Substitutions in an antibody Fv directed at a peptide synthetase carrier domain

The target was the carrier domain of nonribosomal peptide synthetase 2 from Cochliobolus heterostrophus: EQWSKQEEKLRDVMLEALGADHESMSKNTSFYELGMDSISVIGVTQSLKQSGFTKVTTSMILQCPTIRRLAKSLAANS

The starting Fv paired heavy chain (HC) and light chain (LC) variable domains: VH: QVQLVQSGAEVRKPGASVKVSCKASGDTSSIDLFSWVRQAPGQGLEWMGSIVPGYDVTAYAQKFQGRVTITADESTSTAYMELSSLRSEDTAIYYCARALVPYLYFDSWGKGTLVTVSS VL: DIQMTQSPSTLSASIGDRVTITCRASEGIYKRLAWYQQKPGKAPKLLIYKASTLQSGAPSRFSGSGSGTDFTLTISSLQPDDFATYYCQQYGYKEFTFGGGTKLEIK

In silico complex, binder last:
């Protein structure tokens, strides 16, 4: 499956923040399956903001917990 | 490097409360997670709870739920831990520790605050 | 929460020995594991994070390995400064939990 530049950037930030391997994440892999919880989502949000996704919110990540859904949500809100 | 400076030793009677502070200084280019970890004499390390200042989001170990309150003052870069209904088993060294968000391992530790609970 | 079982609880070794300490998680934690060294009367000090990444300033004789549930800390050639208690710790998955510790003593 082809990844956009935005999706690749999201994936790389998420893998680092959640401590998971490249092989463990597809566009449809739930961040909850990778260990995201009420504390780690705060760190994820800040990492994404620091990487240039300045409009991202904790609520957005919790509601859109895959690369595919989060990227779609971010594109809709830009 | 971040330095964590903790308040001084405390002596309390059973049933009382204690509040320990932890002031951070140094490189603040990243968002900090402050955690409190205690160690009873001759025992291992035990996580009590954490806070992300600025978001005022806390988490507590189930063992301490209802007795521990963790707060922070972002303007002074200081975290606080208050433990209530003290028992002799709460005698321990209480460490504050910092994790760089999003990396949730503790890369900086305070020197510890001895809390002694005795009749 | 995730239980961290550390073994052995006490280990006696001689200077120059290769030492291995193990840590087992009750559930998969990927590589979200840290190792700490603690000397008597001192705060713990981070040695290894992400299971195998050596903390800046830590001696290169320390290494870590593992993923999922089984993790090891290895000291390739034990030095006098290495006699301490070592703790593993899982991070960022529900509650942060520590192993019970391994006290490394001089033989």

Residues are numbered sequentially along each chain, not by an antibody numbering scheme. All structures were predicted, and every judgement of binding was computed from them rather than measured.

The site ran from target Glu16 and Leu18 through a loop at Gly19, and from Leu34 through a second loop into the helix bearing Ile39, Ile42, Gly43 and Gln46. The HC lay mainly along this helix, while the LC met Glu16, Leu18, Gly19, Leu34 and Gly35. The starting Fv was the first lead, and each round modified the current lead and was compared with it.

Round 1. HC Val101, which rested against target Gly43 from CDR-H3, was changed to Ser. The substitution was predicted to be damaging and was discarded. Serine could not be placed reliably. Glycine leaves an exposed patch on a helix, which valine probably covered better than a small polar residue could.

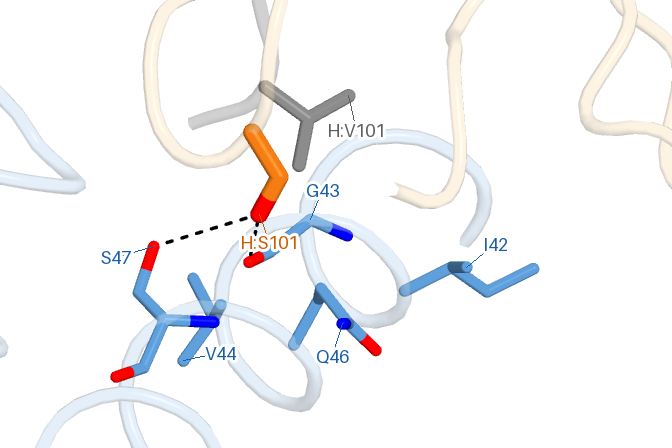
HC Val101 to Ser near target Ile42, Gly43 and Gln46, with the old side chain in gray, the new one in orange and target residues in blue. The close-ups each come from a single predicted structure, whose polar contacts are dashed; the text counts only contacts that most of the models share.

Round 2. HC Leu33 to Tyr was combined with HC Tyr103 to His. The leucine had touched target Ile39, and the tyrosine target Glu16. Together they were predicted to be damaging, and neither was kept. The modelled positions of both new residues were uncertain, and the loss could not be assigned to either alone.

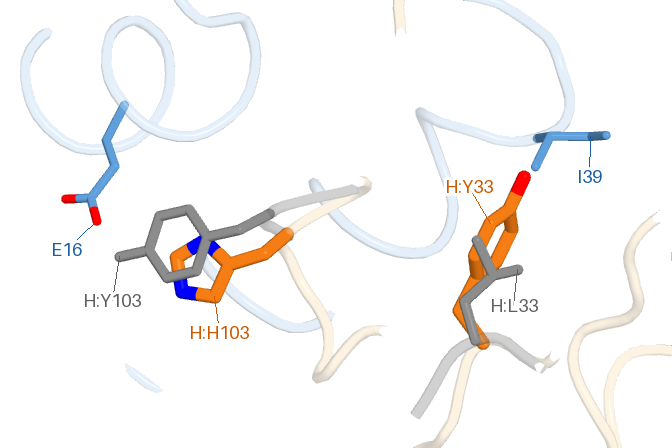
HC Leu33 to Tyr and HC Tyr103 to His, with target Glu16 and Ile39.

Round 3. HC Leu104 to Tyr enlarged a residue that only grazed target Ile39 and Ser40. It was predicted to be tolerated, and the current lead stayed in place. Tyrosine lay against Ile39 and Gly43 and hydrogen-bonded to their backbone, while HC Val57 gained target Ser38. LC Tyr30, however, lost target Leu34, which may have offset these gains.

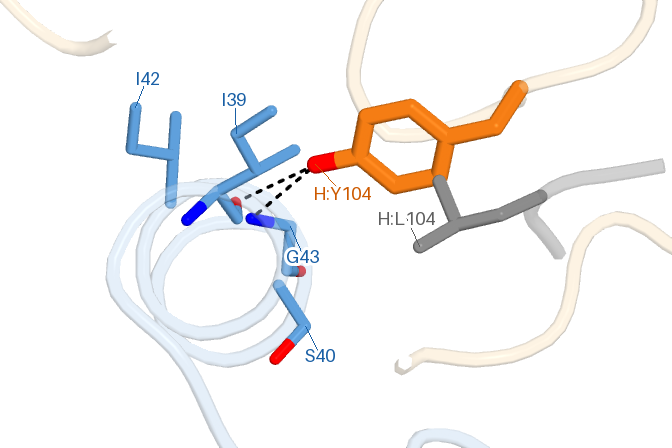
HC Leu104 to Tyr beside target Ile39, Ser40 and Gly43.

Round 4. LC Lys50, the salt-bridge partner of target Glu16, was changed to Thr. The prediction was neutral, and lysine was retained. Threonine had no dependable placement, but the result suggested that the charge pair contributed little, as is common for solvent-exposed salt bridges.

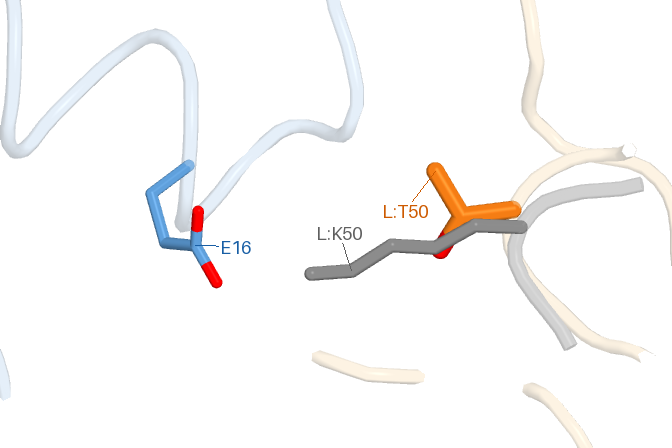
LC Lys50 to Thr, shown with target Glu16.

Round 5. LC Arg32 to Tyr replaced a CDR-L1 residue that lay against target Leu18 and Gly19 and hydrogen-bonded to the Leu18 backbone. Predicted to be damaging, it was set aside. The model left tyrosine's position unresolved. A rigid ring may be a poor substitute for a flexible, positively charged donor reaching toward backbone carbonyls.

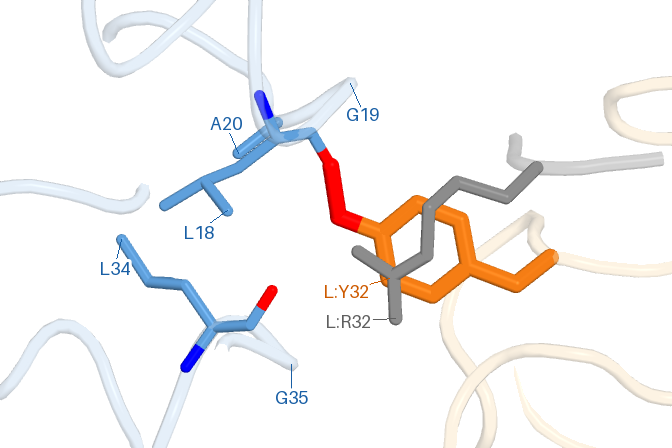
LC Arg32 to Tyr near target Leu18, Gly19 and Leu34.

Round 6. LC Tyr30 to Phe removed the hydroxyl from a ring that touched target Leu34. This was predicted to be advantageous, and the variant became the current lead. Phenylalanine kept Leu34 and also met target Ala20 and Ser24. A wholly nonpolar ring may have settled more easily here, with no hydroxyl to strip of water.

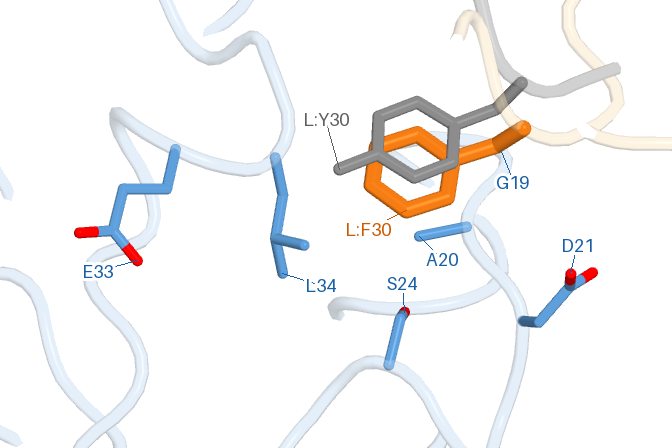
LC Tyr30 to Phe among target Ala20, Ser24 and Leu34.

Round 7. LC Arg32 was changed to Glu. In the current lead, arginine touched target Gly19 and hydrogen-bonded to the backbone of Leu18 and Leu34. The charge reversal was predicted to be severely damaging and was rejected. Glutamate found no well-defined position. It cannot donate hydrogen bonds to carbonyls, and the acidic residues around the site may have repelled it.

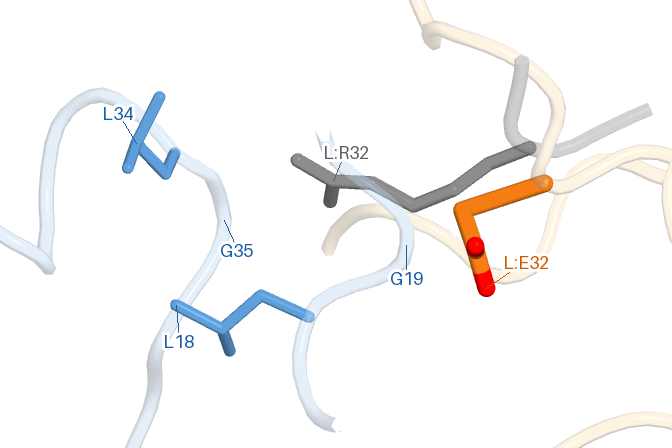
LC Arg32 to Glu, with target Leu18, Gly19 and Leu34.

Round 8. HC Pro102, in contact with target Ala17, Ser40 and Gly43, was changed to Gln. The substitution was predicted to be strongly advantageous and was carried forward. Glutamine lay along Gly43 and Gln46 and hydrogen-bonded to Ser47 and Gln50. Its long amide side chain probably suited this polar stretch of helix, where proline could offer no comparable bonds. Elsewhere, HC Val57, HC Val101 and LC Phe30 gained target Ser38, Ile42 and Asp21, respectively, while HC Tyr103 lost Glu16 and LC Arg32 lost Gly19.

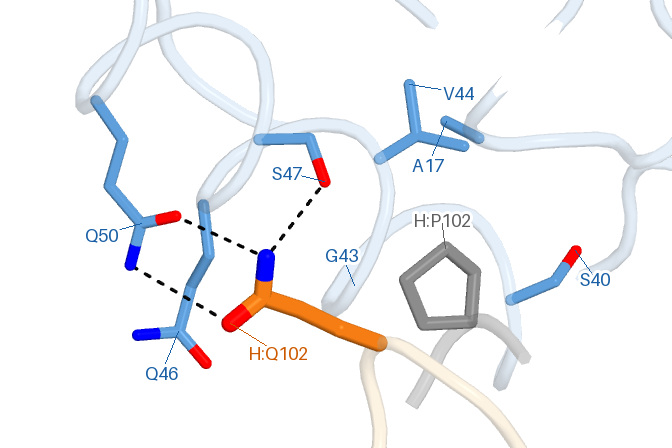
HC Pro102 to Gln along target Gly43, Gln46, Ser47 and Gln50.

Round 9. LC Glu95 to Tyr altered a CDR-L3 residue with no consistent target contact. It was predicted to be tolerated but was not adopted. Tyrosine touched target Asp37 and Ile39 and hydrogen-bonded to Ser38, and its backbone bonded to Asp37. HC Ala59 also took over contact with Ile39 from HC Val52. The contacts did not explain the lack of improvement.

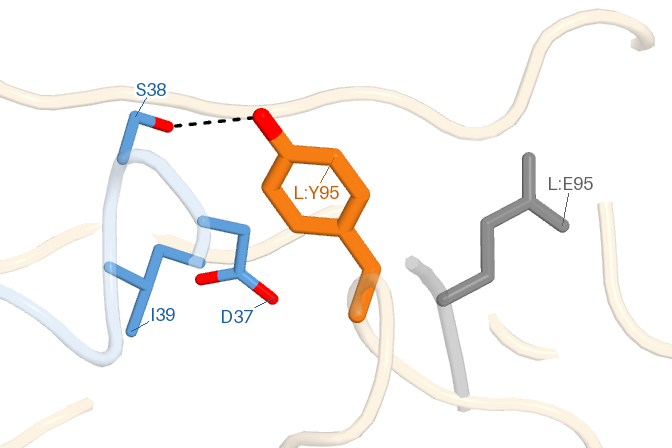
LC Glu95 to Tyr beside target Asp37, Ser38 and Ile39.

Round 10. HC Leu33 to Arg put a charge in place of an aliphatic partner of target Ile39. The current lead was kept, as the substitution was predicted to be damaging. Arginine only brushed Ile39, and HC Gln102 lost its bond to target Ser47, although LC Arg32 regained Gly19 and bonded to its backbone. The isoleucine probably preferred a compact nonpolar neighbour.

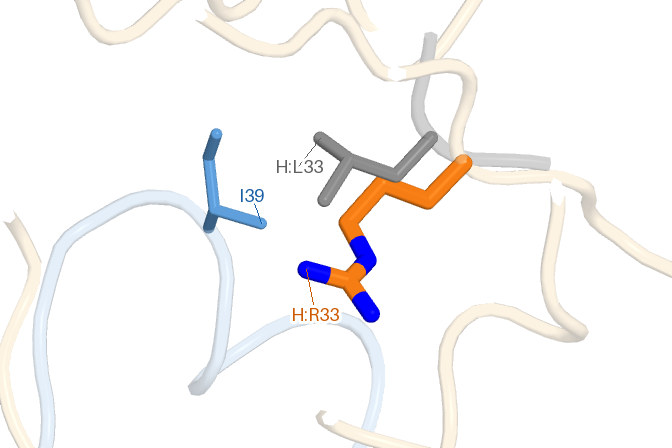
HC Leu33 to Arg, shown with target Ile39.

Round 11. LC Arg32, now resting on target Leu18 and still bonded to the Leu18 and Leu34 backbone, was changed to Trp. This was predicted to be highly damaging and was dropped. Tryptophan touched target Glu16 and Gly19 without replacing those bonds, and LC Phe30 lost Ala20, Asp21 and Ser24. The bulky indole apparently disturbed the neighbouring ring as well.

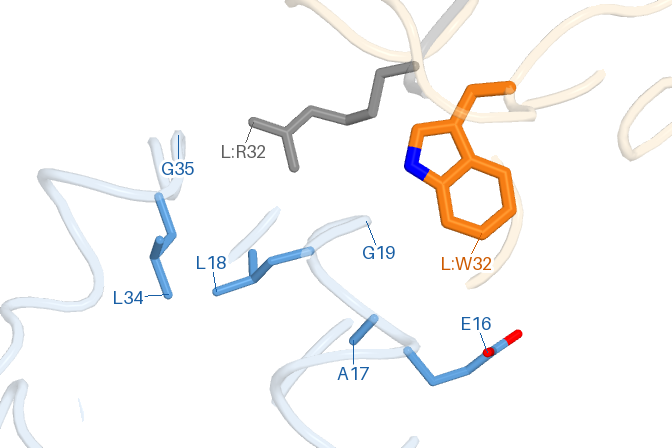
LC Arg32 to Trp near target Glu16, Leu18, Gly19 and Leu34.

Round 12. HC Tyr55, which lay against target Ile42 from CDR-H2, was changed to Phe. The exchange was predicted to be tolerated, without benefit, so tyrosine remained. Phenylalanine made the same contact, suggesting that the hydroxyl mattered little.

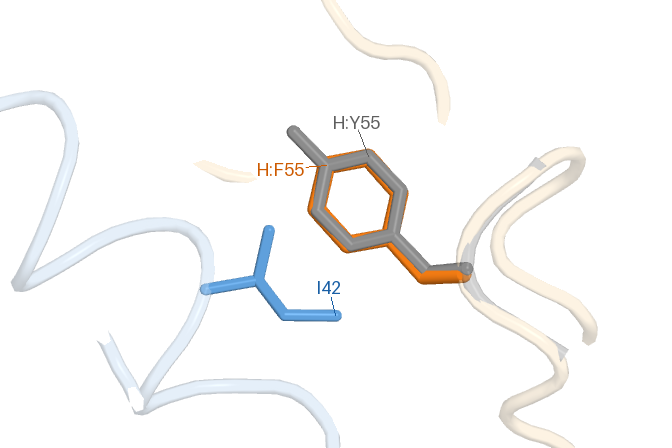
HC Tyr55 to Phe against target Ile42.

Round 13. LC Arg32 to Tyr was repeated in the current lead, where arginine touched target Leu18 and bonded to the Leu18 and Leu34 backbone. Here it was predicted to be severely damaging, and arginine stayed. Tyrosine touched Leu18 and Gly19 but bonded instead to the Ala17 backbone, and LC Phe30 lost target Asp21. A hydroxyl seemingly could not reproduce the guanidinium group's bridge across the site.

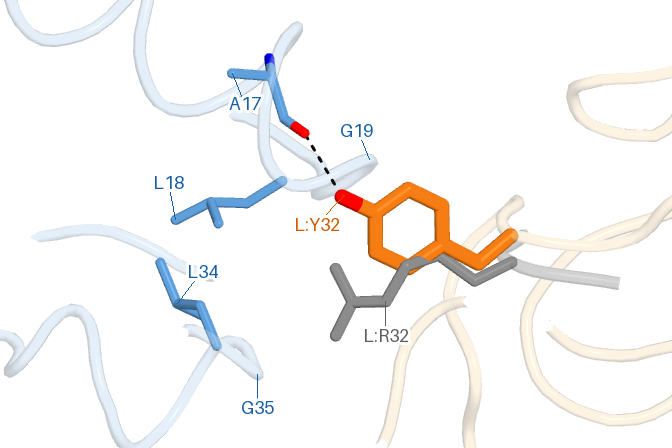
LC Arg32 to Tyr, with target Ala17, Leu18, Gly19 and Leu34.

Round 14. HC Leu104 to Val shortened a residue in marginal contact with target Ile39 and Ser40. The substitution was predicted to be damaging and was not kept. Valine made no lasting target contact. Since tyrosine had been tolerated, the position may need a minimum reach, although β-branching could also have altered the loop.

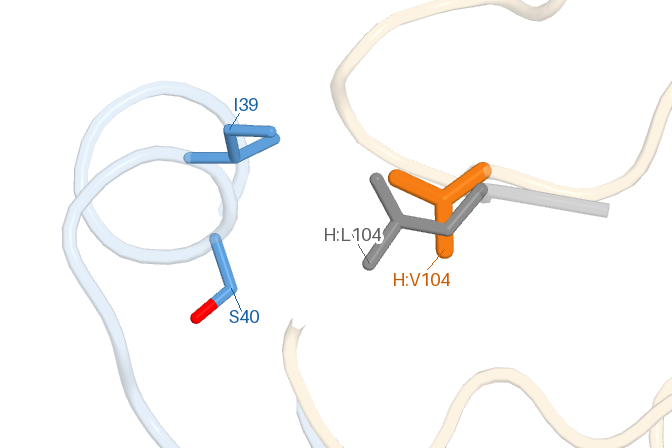
HC Leu104 to Val near target Ile39 and Ser40.

Round 15. HC Gln102 to Ser was paired with LC Phe30 to Tyr. Glutamine had touched target Gly43 and Gln46 and bonded to Ser47 and Gln50, while phenylalanine had touched Ala20, Asp21, Ser24 and Leu34. The pair was predicted to be damaging, leaving the current lead unchanged. Serine bonded only to the Gly43 backbone, and HC Val52 lost target Ile39, whereas tyrosine preserved the ring's contacts. The lost glutamine bonds were a plausible cause, but round 6 suggested that the restored hydroxyl could also have contributed.

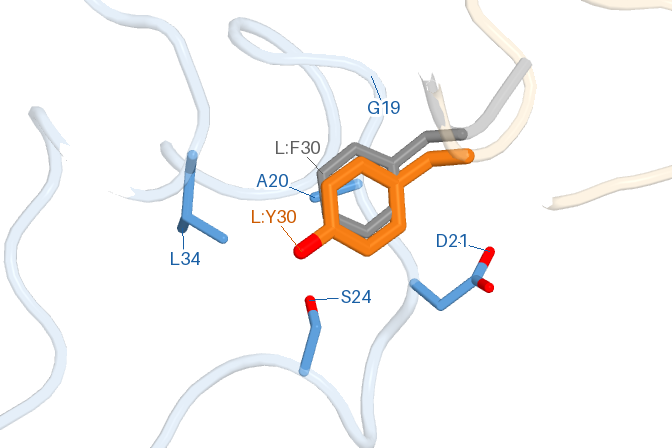
HC Gln102 to Ser and LC Phe30 to Tyr, with target Ala20, Asp21, Ser24 and Leu34 drawn.

Round 16. LC Gly92 to Tyr accompanied LC Tyr93 to Ser. Glycine had scarcely reached target Gly35, while tyrosine had covered Leu34 and Gly35. The combination was predicted to be advantageous and became the current lead. Tyr92 took over that surface and hydrogen-bonded to the backbone of target Glu33 and Gly35, while Ser93 only skimmed Asp37. LC Lys94 gained contact with Asp37, bonding to it through its own backbone, and also bonded to Ser38. Shifting the ring probably improved the fit between the loops, although neither substitution was tested alone.

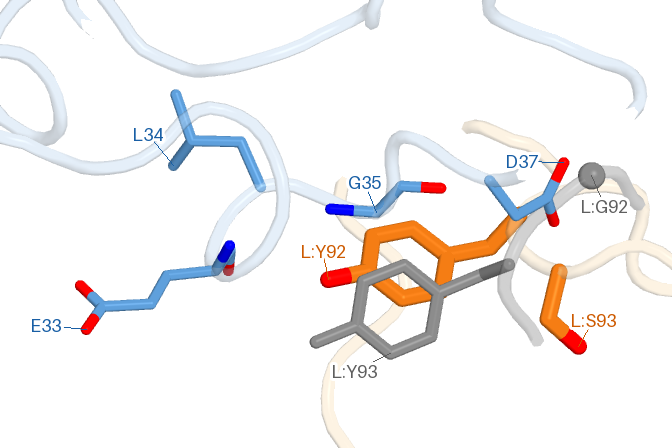
LC Gly92 to Tyr and LC Tyr93 to Ser beside target Glu33, Leu34, Gly35 and Asp37.

The best design overall carried HC Pro102 to Gln, LC Tyr30 to Phe, LC Gly92 to Tyr and LC Tyr93 to Ser. Its interface was modelled with confidence, and it was predicted to bind far better than the starting Fv.

Its sequence was: VH: QVQLVQSGAEVRKPGASVKVSCKASGDTSSIDLFSWVRQAPGQGLEWMGSIVPGYDVTAYAQKFQGRVTITADESTSTAYMELSSLRSEDTAIYYCARALVQYLYFDSWGKGTLVTVSS VL: DIQMTQSPSTLSASIGDRVTITCRASEGIFKRLAWYQQKPGKAPKLLIYKASTLQSGAPSRFSGSGSGTDFTLTISSLQPDDFATYYCQQYYSKEFTFGGGTKLEIK

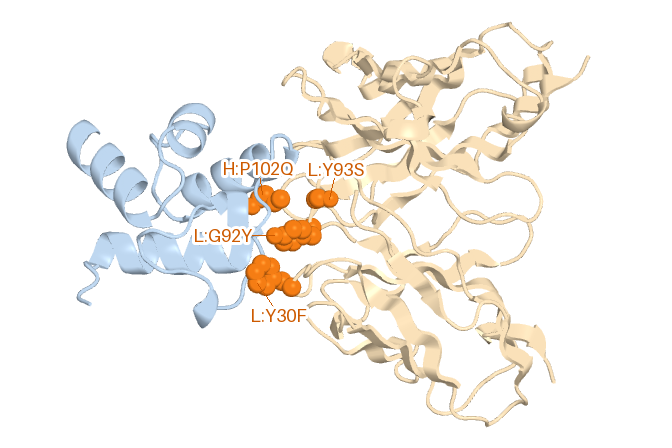
The final complex, with the target in pale blue, the binder in pale orange and side chains differing from the start as orange spheres.

Along the target helix, the predictions favored nonpolar cover around Ile39, Ile42 and Gly43, supplied by HC Leu33, Val57, Val101 and either ring tried at HC 55, together with glutamine at HC 102 to reach Ser47 and Gln50. Around target Leu34, they favored phenylalanine at LC 30 and tyrosine at LC 92 paired with serine at LC 93. Arginine at LC 32 outperformed every replacement, although the final model showed it resting on target Leu18 and Gly19 without its earlier backbone bonds. The predictions disfavored acidic or aromatic residues at LC 32, arginine at HC 33, serine at HC 101 and valine at HC 104. They were largely indifferent to the salt bridge with target Glu16 and to the extra contacts of tyrosine at HC 104 or LC 95.